Engineer: The target is dUTPase from Bacillota, with this sequence: MNWETLYLMQEKLDHYIETHHQLNSSENIKEKVLALQVELGELANETRCFKFWSTKQASAKEVILEEYVDGLHFILSLGLDLGHRYESQPVTPFASQTEAFLAVYSLIEQFRNHTNDQNYKKLFGSYLSLGETLGFSEAELVRAYHAKNEVNYERQDQGY

The starting minibinder is: DEELFRRVEEKVLRDPEFSQFMRDMFKLFMEAFPVYSEEDREVAKRIDRLSNEEFVEAFRKIRALRALIRYYRWFLRQILQ

A model of the two together, with the target as the first chain:
């Protein structure tokens, strides 16, 4: 994944919003943290991983991916606001989806309490590990946005 | 998503600054996601020379442009409200 280019894109997006909506991004750190927490909950709802009482299946993979990407953008935006950057590192999946979500929530709170570079990188790494647990490696993320239709993502997921 | 695509197209036609913003984002998107076709990359090379009407027509033919809109759907909804 070219994180440098994704940060540049996010910077242009944030700047456009700031100039056209009269917002100051650095004054909204707490609001972005809350938005990330809400988005993480919306993502969990689409996976349905915590709904042990239900037989309903998780949402389609492309729906789950869209929620995952929304959360990623908030993490990119928070790094820009605070001068932190993620550098590509190996990540491993969690043992379960529920454990992944709980770990990411814990690291969001640690980051909120101490918005330093180390906590930012831990948060970012854990979010990518959540992605791996959901079946979204960095390579899968790139491929998902290539598809002529959203359907092509599912064909590639079959191991071709 | 068709409603989001329609609203983006409408704003491109009426707002030159938004149109240029979307073209700049598309060029960077093609760099970040290099798995798109040679046709998509050729469109990105000439995107600044397209009229706004030609750019809107590209949304209907170029899957990478629609992917860009879906990738940033949350933020685009904020811009368009």
């Amino acid at each position: 994944m070219n994180w440098e280019t994704l940060y540049l894109m996010q910077e242009k997006l944030d700047h456009y919003i700031e100039t056209h909506h009269q917002l100051n991004s650095s004054e909204n750190i707490k609001e972005k943290v809350l938005a990330l927490q809400v988005e993480l909950g919306e993502l969990a709802n689409e996976t349905r991983c915590f709904k042990f009482w239900s037989t309903k299946q998780a949402s389609a993979k492309e729906v789950i991916l869209e929620e995952y990407v929304d959360g990623l953008h908030f993490i990119l935006s928070l790094g820009l606001d605070l001068g932190h950057r993620y550098e590509s590192q190996p990540v491993t999946p969690f043992a379960s989806q529920t454990e992944a979500f709980l770990a990411v929530y814990s690291l969001i709170e640690q980051f909120r309490n101490h918005t330093n570079d180390q906590n930012y990188k831990k948060l970012f790494g854990s979010y990518l590990s959540l992605g791996e647990t959901l079946g979204f490696s960095e390579a899968e993320l790139v491929r998902a946005y290539h598809a002529k239709n959203e359907v092509n993502y599912e064909r590639q997921d079959q191991g071709y | 998503d068709e409603e989001l695509f329609r609203r983006v197209e409408e704003k491109v036609l009426r707002d030159p600054e938004f149109s240029q913003f979307m073209r700049d984002m598309f060029k960077l998107f093609m760099e970040a996601f290099p798995v798109y076709s040679e046709e998509d990359r050729e469109v990105a090379k000439r995107i600044d020379r397209l009229s706004n009407e030609e750019f809107v027509e590209a949304f209907r033919k170029i899957r990478a442009l629609r992917a860009l809109i879906r990738y940033y759907r949350w933020f685009l909804r904020q811009i368009l409200q």

Analyst: All the structures and binding effects here are computed predictions, not measurements.

Engineer: Would the E17P+F29L+R63M+F75S variant be preferred over the starting sequence for engaging the target?

Analyst: No, the starting sequence is predicted to bind better. The binder's F75 lies against target L13, I17 and H73, while the small serine reaches only L13. Proline at 17 gives up a hydrogen bond to target H20. Binder L29 keeps the contact with target M9, and M63 settles against target A147. The losses at 17 and 75 are plausible causes, though this round can't separate them.

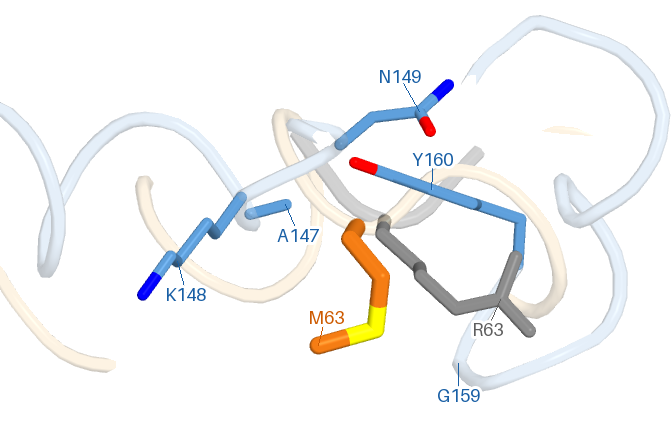
R63M beside target A147, K148 and N149, with the old side chain gray, the new one orange and target residues blue. Here and below, any dashes link polar atoms that lie close in one sampled model; the text goes by what most predictions agree on, which may be fewer bonds.

Engineer: Would E31N+F33M+Y36I+Y71F outcompete the parent sequence for the target?

Analyst: Plausibly not; they look evenly matched in the predictions, so the parent stays. Binder F71 keeps the tyrosine's neighbours, target L6, V69, H73 and Y145, and adds contact with M1 and a backbone hydrogen bond to H73. Isoleucine at 36 loses the tyrosine's contact and hydrogen bond with target Y145. Binder M33 still meets target V142, and position 31 is marginal either way. Gains and losses may cancel.

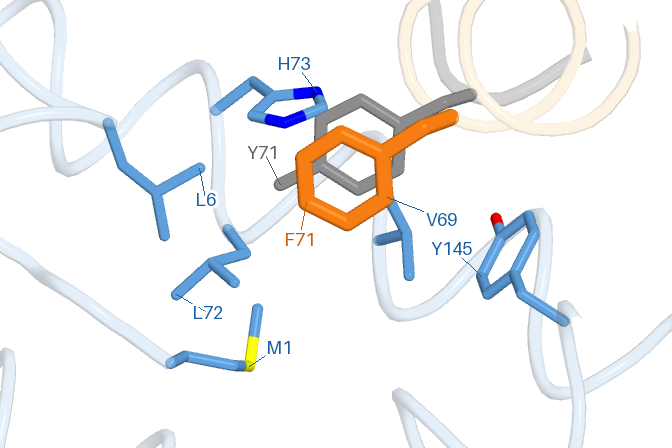
Y71F among target L6, V69, H73 and Y145.

Engineer: How's binding affected by F18Y+F21Y+F33L+A67L?

Analyst: Negatively, and by a large predicted margin. Both new tyrosines stay against target Y16, and binder Y21 even hydrogen-bonds to the backbone of target K12. Binder L33 moves from target V142 to Y145, which L67 also meets. However, the binder's hydrogen bonds to target H20 and H146 disappear. The added hydroxyls may fit poorly along this largely nonpolar face, but that is an inference.

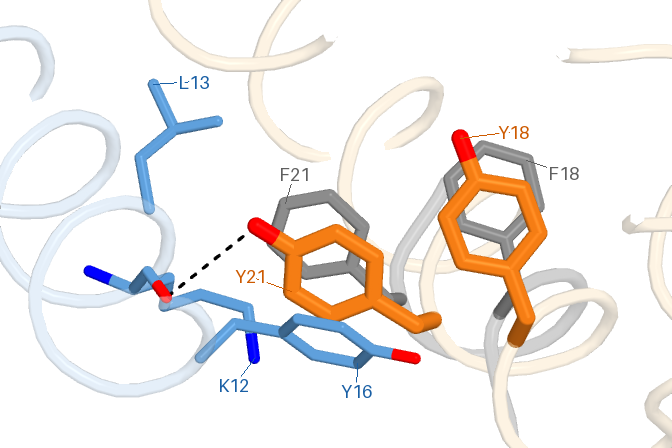
F21Y and F18Y beside target K12, L13 and Y16.

Engineer: Is binding better after Y71F alone, or not?

Analyst: Better, yes, as modelled, and this becomes the parent sequence. The ring sits among the same target residues, L6, V69, H73 and Y145, so the change is just the removal of a hydroxyl. Burying a polar group without a good partner is costly, which may be why phenylalanine suits this pocket. Binder F21 also gains contact with target K12, and M25 with K12 and L13. The other mutations in the second round apparently masked this benefit.

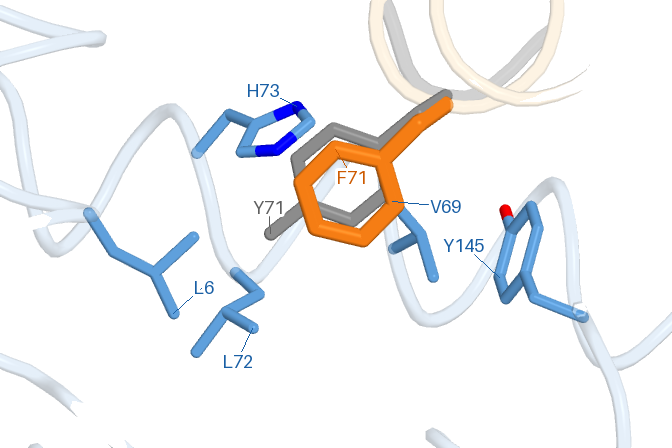
Y71F with target L6, V69, L72, H73 and Y145.

Engineer: Would I79R be preferred over the parent sequence?

Analyst: No, the parent is predicted to bind far better. The binder's I79 rests against target Y16 and I17, a hydrophobic surface well suited to isoleucine. With arginine, the binder can't be placed reliably, so its new contacts are unknown. A long, charged side chain probably doesn't suit that surface.

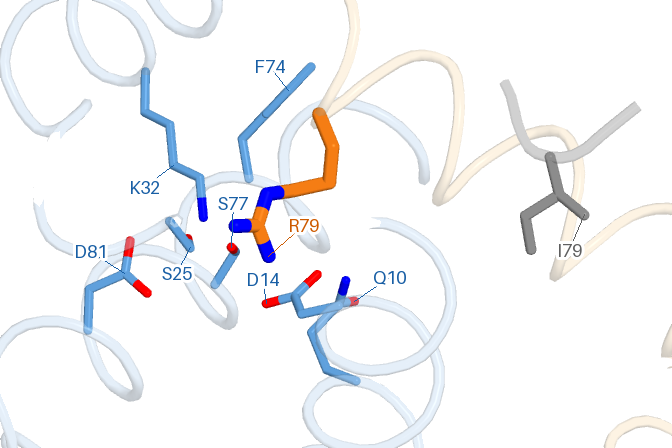
I79R laid onto the earlier design's pose, with target Q10, D14 and F74 among the residues drawn.

Engineer: Would V35L+I62F+R63W+R70Y outcompete the parent sequence?

Analyst: No, the prediction is that it would lose. In the parent, binder R63 forms a salt bridge with target E150. Tryptophan trades that for contact with N149, E150 and Y153 and a backbone hydrogen bond to N149. Binder Y70 lies along target Y145, K148 and N149 and hydrogen-bonds to N152, where arginine hardly engaged. Binder L35 lets go of target H146, and 62 stays off the interface. The contacts don't clearly explain the drop, and the extra aromatic surface doesn't prevent it.

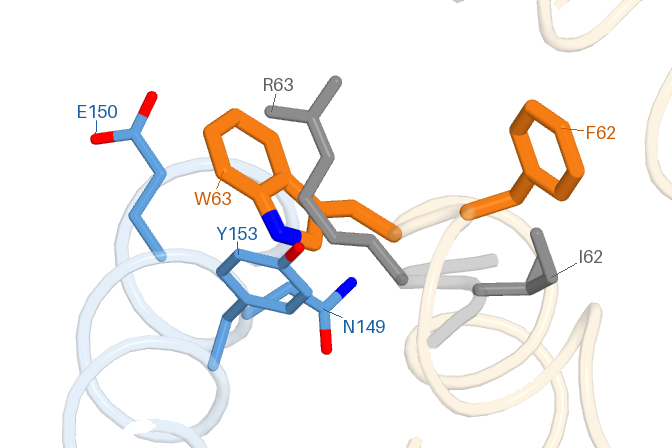
R63W and I62F, with target N149, E150 and Y153.

Engineer: How's binding affected by F18L+A32F+R66Q+F71Y?

Analyst: Negatively, with a large computed drop. Restoring the hydroxyl at 71 undoes the earlier gain, and the ring now leaves target Y145. Phenylalanine at 32 meets target M1 and L6 instead of T5, and binder L28 loses T5 too, so the bulk may be crowding that end of the interface. Binder L18 still touches target Y16, and 66 has no lasting contact with either side chain.

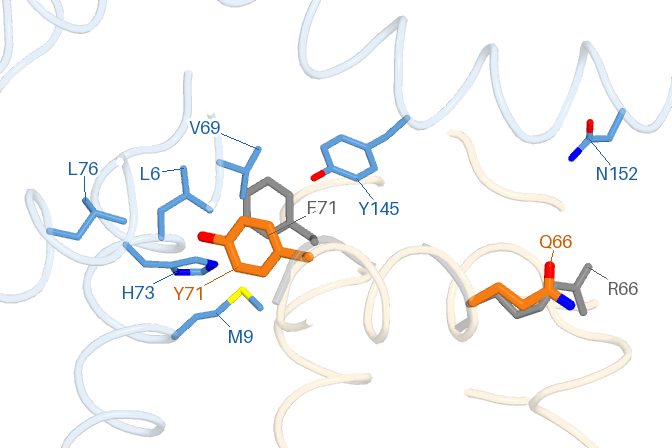
F71Y and R66Q, with target L6, M9, V69, H73, Y145 and N152.

Engineer: Is binding better after K11N+F21Y+R63T+R66K, or not?

Analyst: Not. It's predicted to be much worse. Binder Y21 touches the same target K12, L13 and Y16 as phenylalanine, threonine at 63 loses the salt bridge to target E150, and positions 11 and 66 have little or no contact. F21Y has now appeared in two large losses, which makes its hydroxyl a suspect, though it isn't isolated in either.

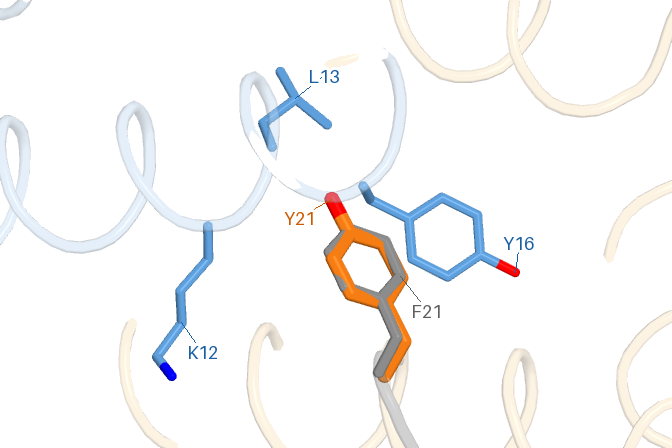
F21Y against target K12, L13 and Y16.

Engineer: Would E31K+R63P+Y72L+W74F be preferred over the parent sequence?

Analyst: No; neither is expected to bind better, and the parent stays. Proline at 63 also loses the target E150 salt bridge, so that pairing looks dispensable. Binder Y72 covers target M9, L13 and H73, whereas leucine only grazes the latter two. Binder F74 keeps the contact with the target's own F74 and adds D70, and binder F71 picks up target M9, which may compensate. Position 31 stays peripheral despite its reversed charge.

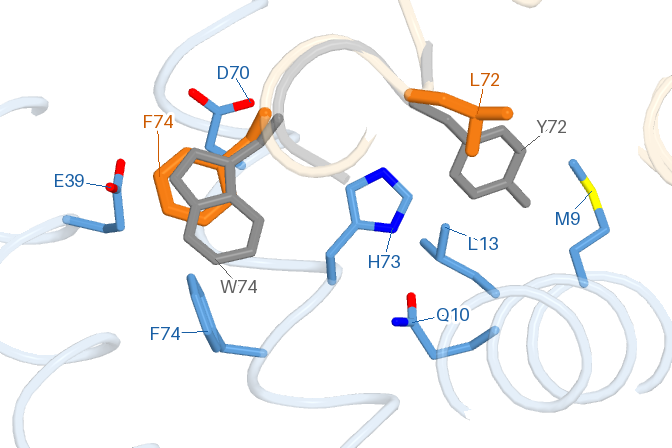
Y72L and W74F, with target M9, L13, D70, H73 and F74.

Engineer: Would R66Q alone outcompete the parent sequence?

Analyst: Plausibly not; the predictions have them level. Neither side chain at binder position 66 holds a contact with the target. Binder D1 is no longer near the like-charged target E66, but with no evident benefit. R66Q is therefore an unlikely cause of the large drop in the seventh round.

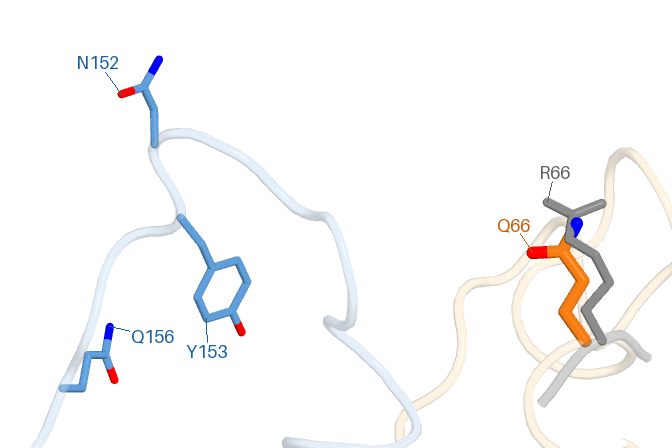
R66Q, with target N152, Y153 and Q156.

Engineer: How's binding affected by F5Y?

Analyst: It isn't, really, in the prediction. Binder position 5 is on the first helix, and neither ring engages the target. Unlike at 71, the hydroxyl has no target pocket to fit into, which probably explains the indifference.

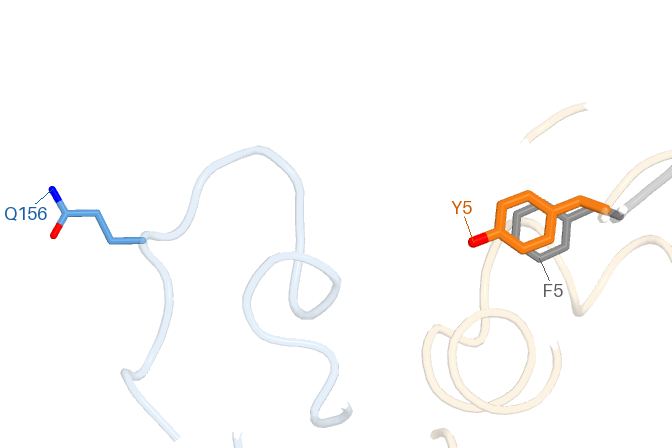
F5Y, with target Q156.

Engineer: Is binding better after V35D+V56A+R63G+F75H, or not?

Analyst: Better, yes, by prediction, and all four mutations carry into the new parent sequence. Binder F75 lay against target Q10, I17 and H73. Histidine keeps I17 and H73, adds L13 and hydrogen-bonds to Q10, so a polar ring seems to suit this partly polar spot. Glycine at 63 swaps the salt bridge for a backbone hydrogen bond to target N149. Binder D35 gives up valine's hold on target V142 and H146, and 56 is away from the interface. H75 is an appealing explanation, but no single mutation can take the credit.

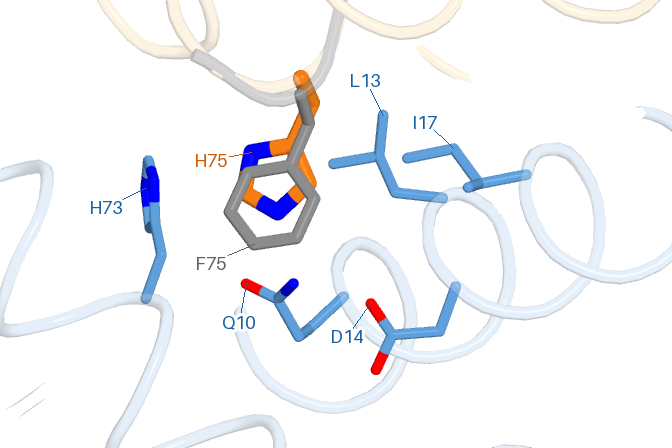
F75H among target Q10, L13, I17 and H73.

Engineer: Would D15N+F18V+L28W+R60L be preferred over the parent sequence?

Analyst: No, the parent has a large predicted advantage. Binder L28 nestles among target T5, L8, M9 and K12, while tryptophan keeps only M9 and K12, perhaps because it is too big to seat there. Valine at 18 scarcely reaches target Y16, and the hydrogen bond from binder E17 to target H20 goes. Positions 15 and 60 lose only fleeting contacts.

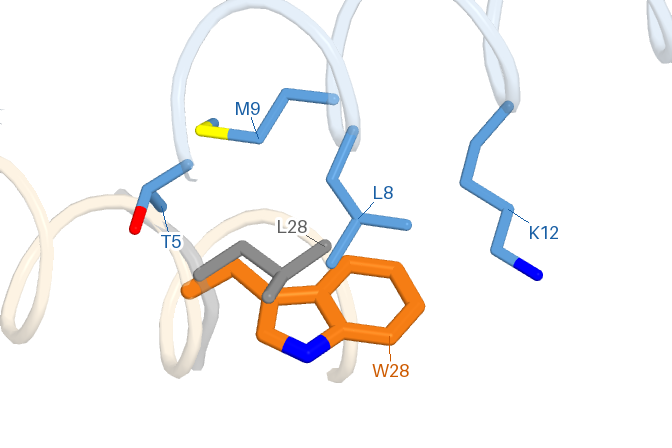
L28W beside target T5, L8, M9 and K12.

Engineer: Would D35Q+R60F+R73F+W74V outcompete the parent sequence?

Analyst: Plausibly not; they're modelled as about equal, so the parent stays. Phenylalanine at 73 gives up arginine's salt bridges to target E66, E67 and D70, and valine at 74 touches target D70 instead of F74. Binder Q35 regains target V142 and H146, hydrogen-bonding to the V142 backbone, while F60 has no lasting contact. The binder also shifts, gaining near target M1 and N2 and losing contacts at K12 and L13, so the tie may reflect a trade.

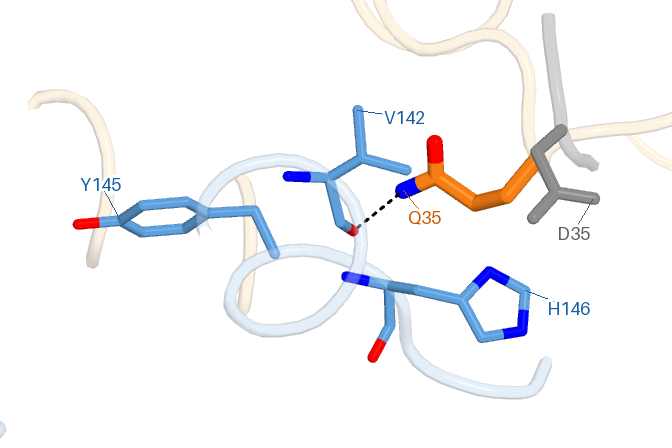
D35Q beside target V142, Y145 and H146.

Engineer: How's binding affected by F21L+L28V+E31L+A32S?

Analyst: Negatively; the predicted loss is large. Binder L21 no longer reaches target L13, V28 loses K12, and S32 loses L6, while L31 only brushes T5. All lie on the binder's second helix, and smaller or more polar side chains probably leave its fit against the target looser.

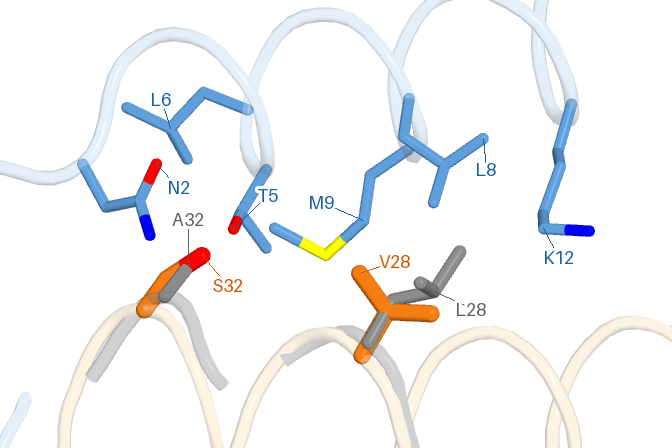
L28V and A32S, with target T5, L6, L8, M9 and K12.

Engineer: Which design comes out best overall?

Analyst: The one carrying V35D+V56A+R63G+Y71F+F75H. It is predicted to bind far better than the start, with a confidently modelled interface. Its sequence is: DEELFRRVEEKVLRDPEFSQFMRDMFKLFMEAFPDYSEEDREVAKRIDRLSNEEFAEAFRKIGALRALIRFYRWHLRQILQ

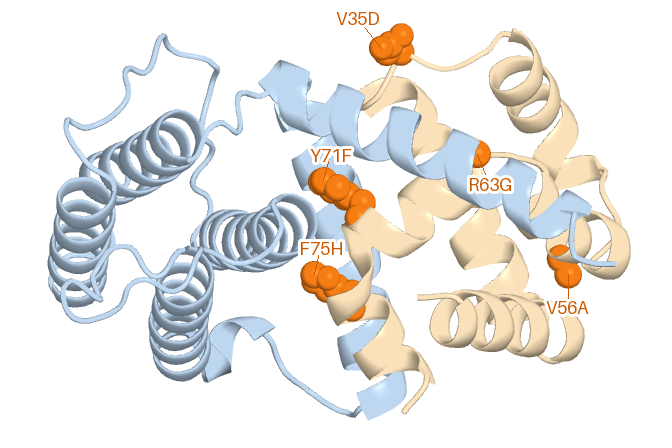
The whole final complex, with the target pale blue, the binder pale orange and side chains that differ from the start as orange spheres.

Engineer: So what does this target want from a binder?

Analyst: The predictions favor a closely fitted hydrophobic face along the target's T5 to I17 stretch. The binder's second helix supplies F18, F21, M25, L28, F29 and A32. Every variant altering 18, 21, 28 or 32 fares far worse, though always with other mutations present. On the binder's fifth helix, the single mutations give the firmest lessons: phenylalanine over tyrosine at 71, among target L6, V69, H73 and Y145, and isoleucine over arginine at 79, against target Y16 and I17.

Around that core, the best design pairs binder H75 with target Q10, E17 with H20, G63 and R70 with N149, and R73 with the acidic E66, E67 and D70. These are less certain requirements, and R73, like Y72 and W74, can be replaced in combinations with no net predicted cost. Binder positions 5 and 66 tolerate the changes tried. The predictions argue against adding hydroxyls or charge to the hydrophobic face, and against resizing the side chains that already fit it.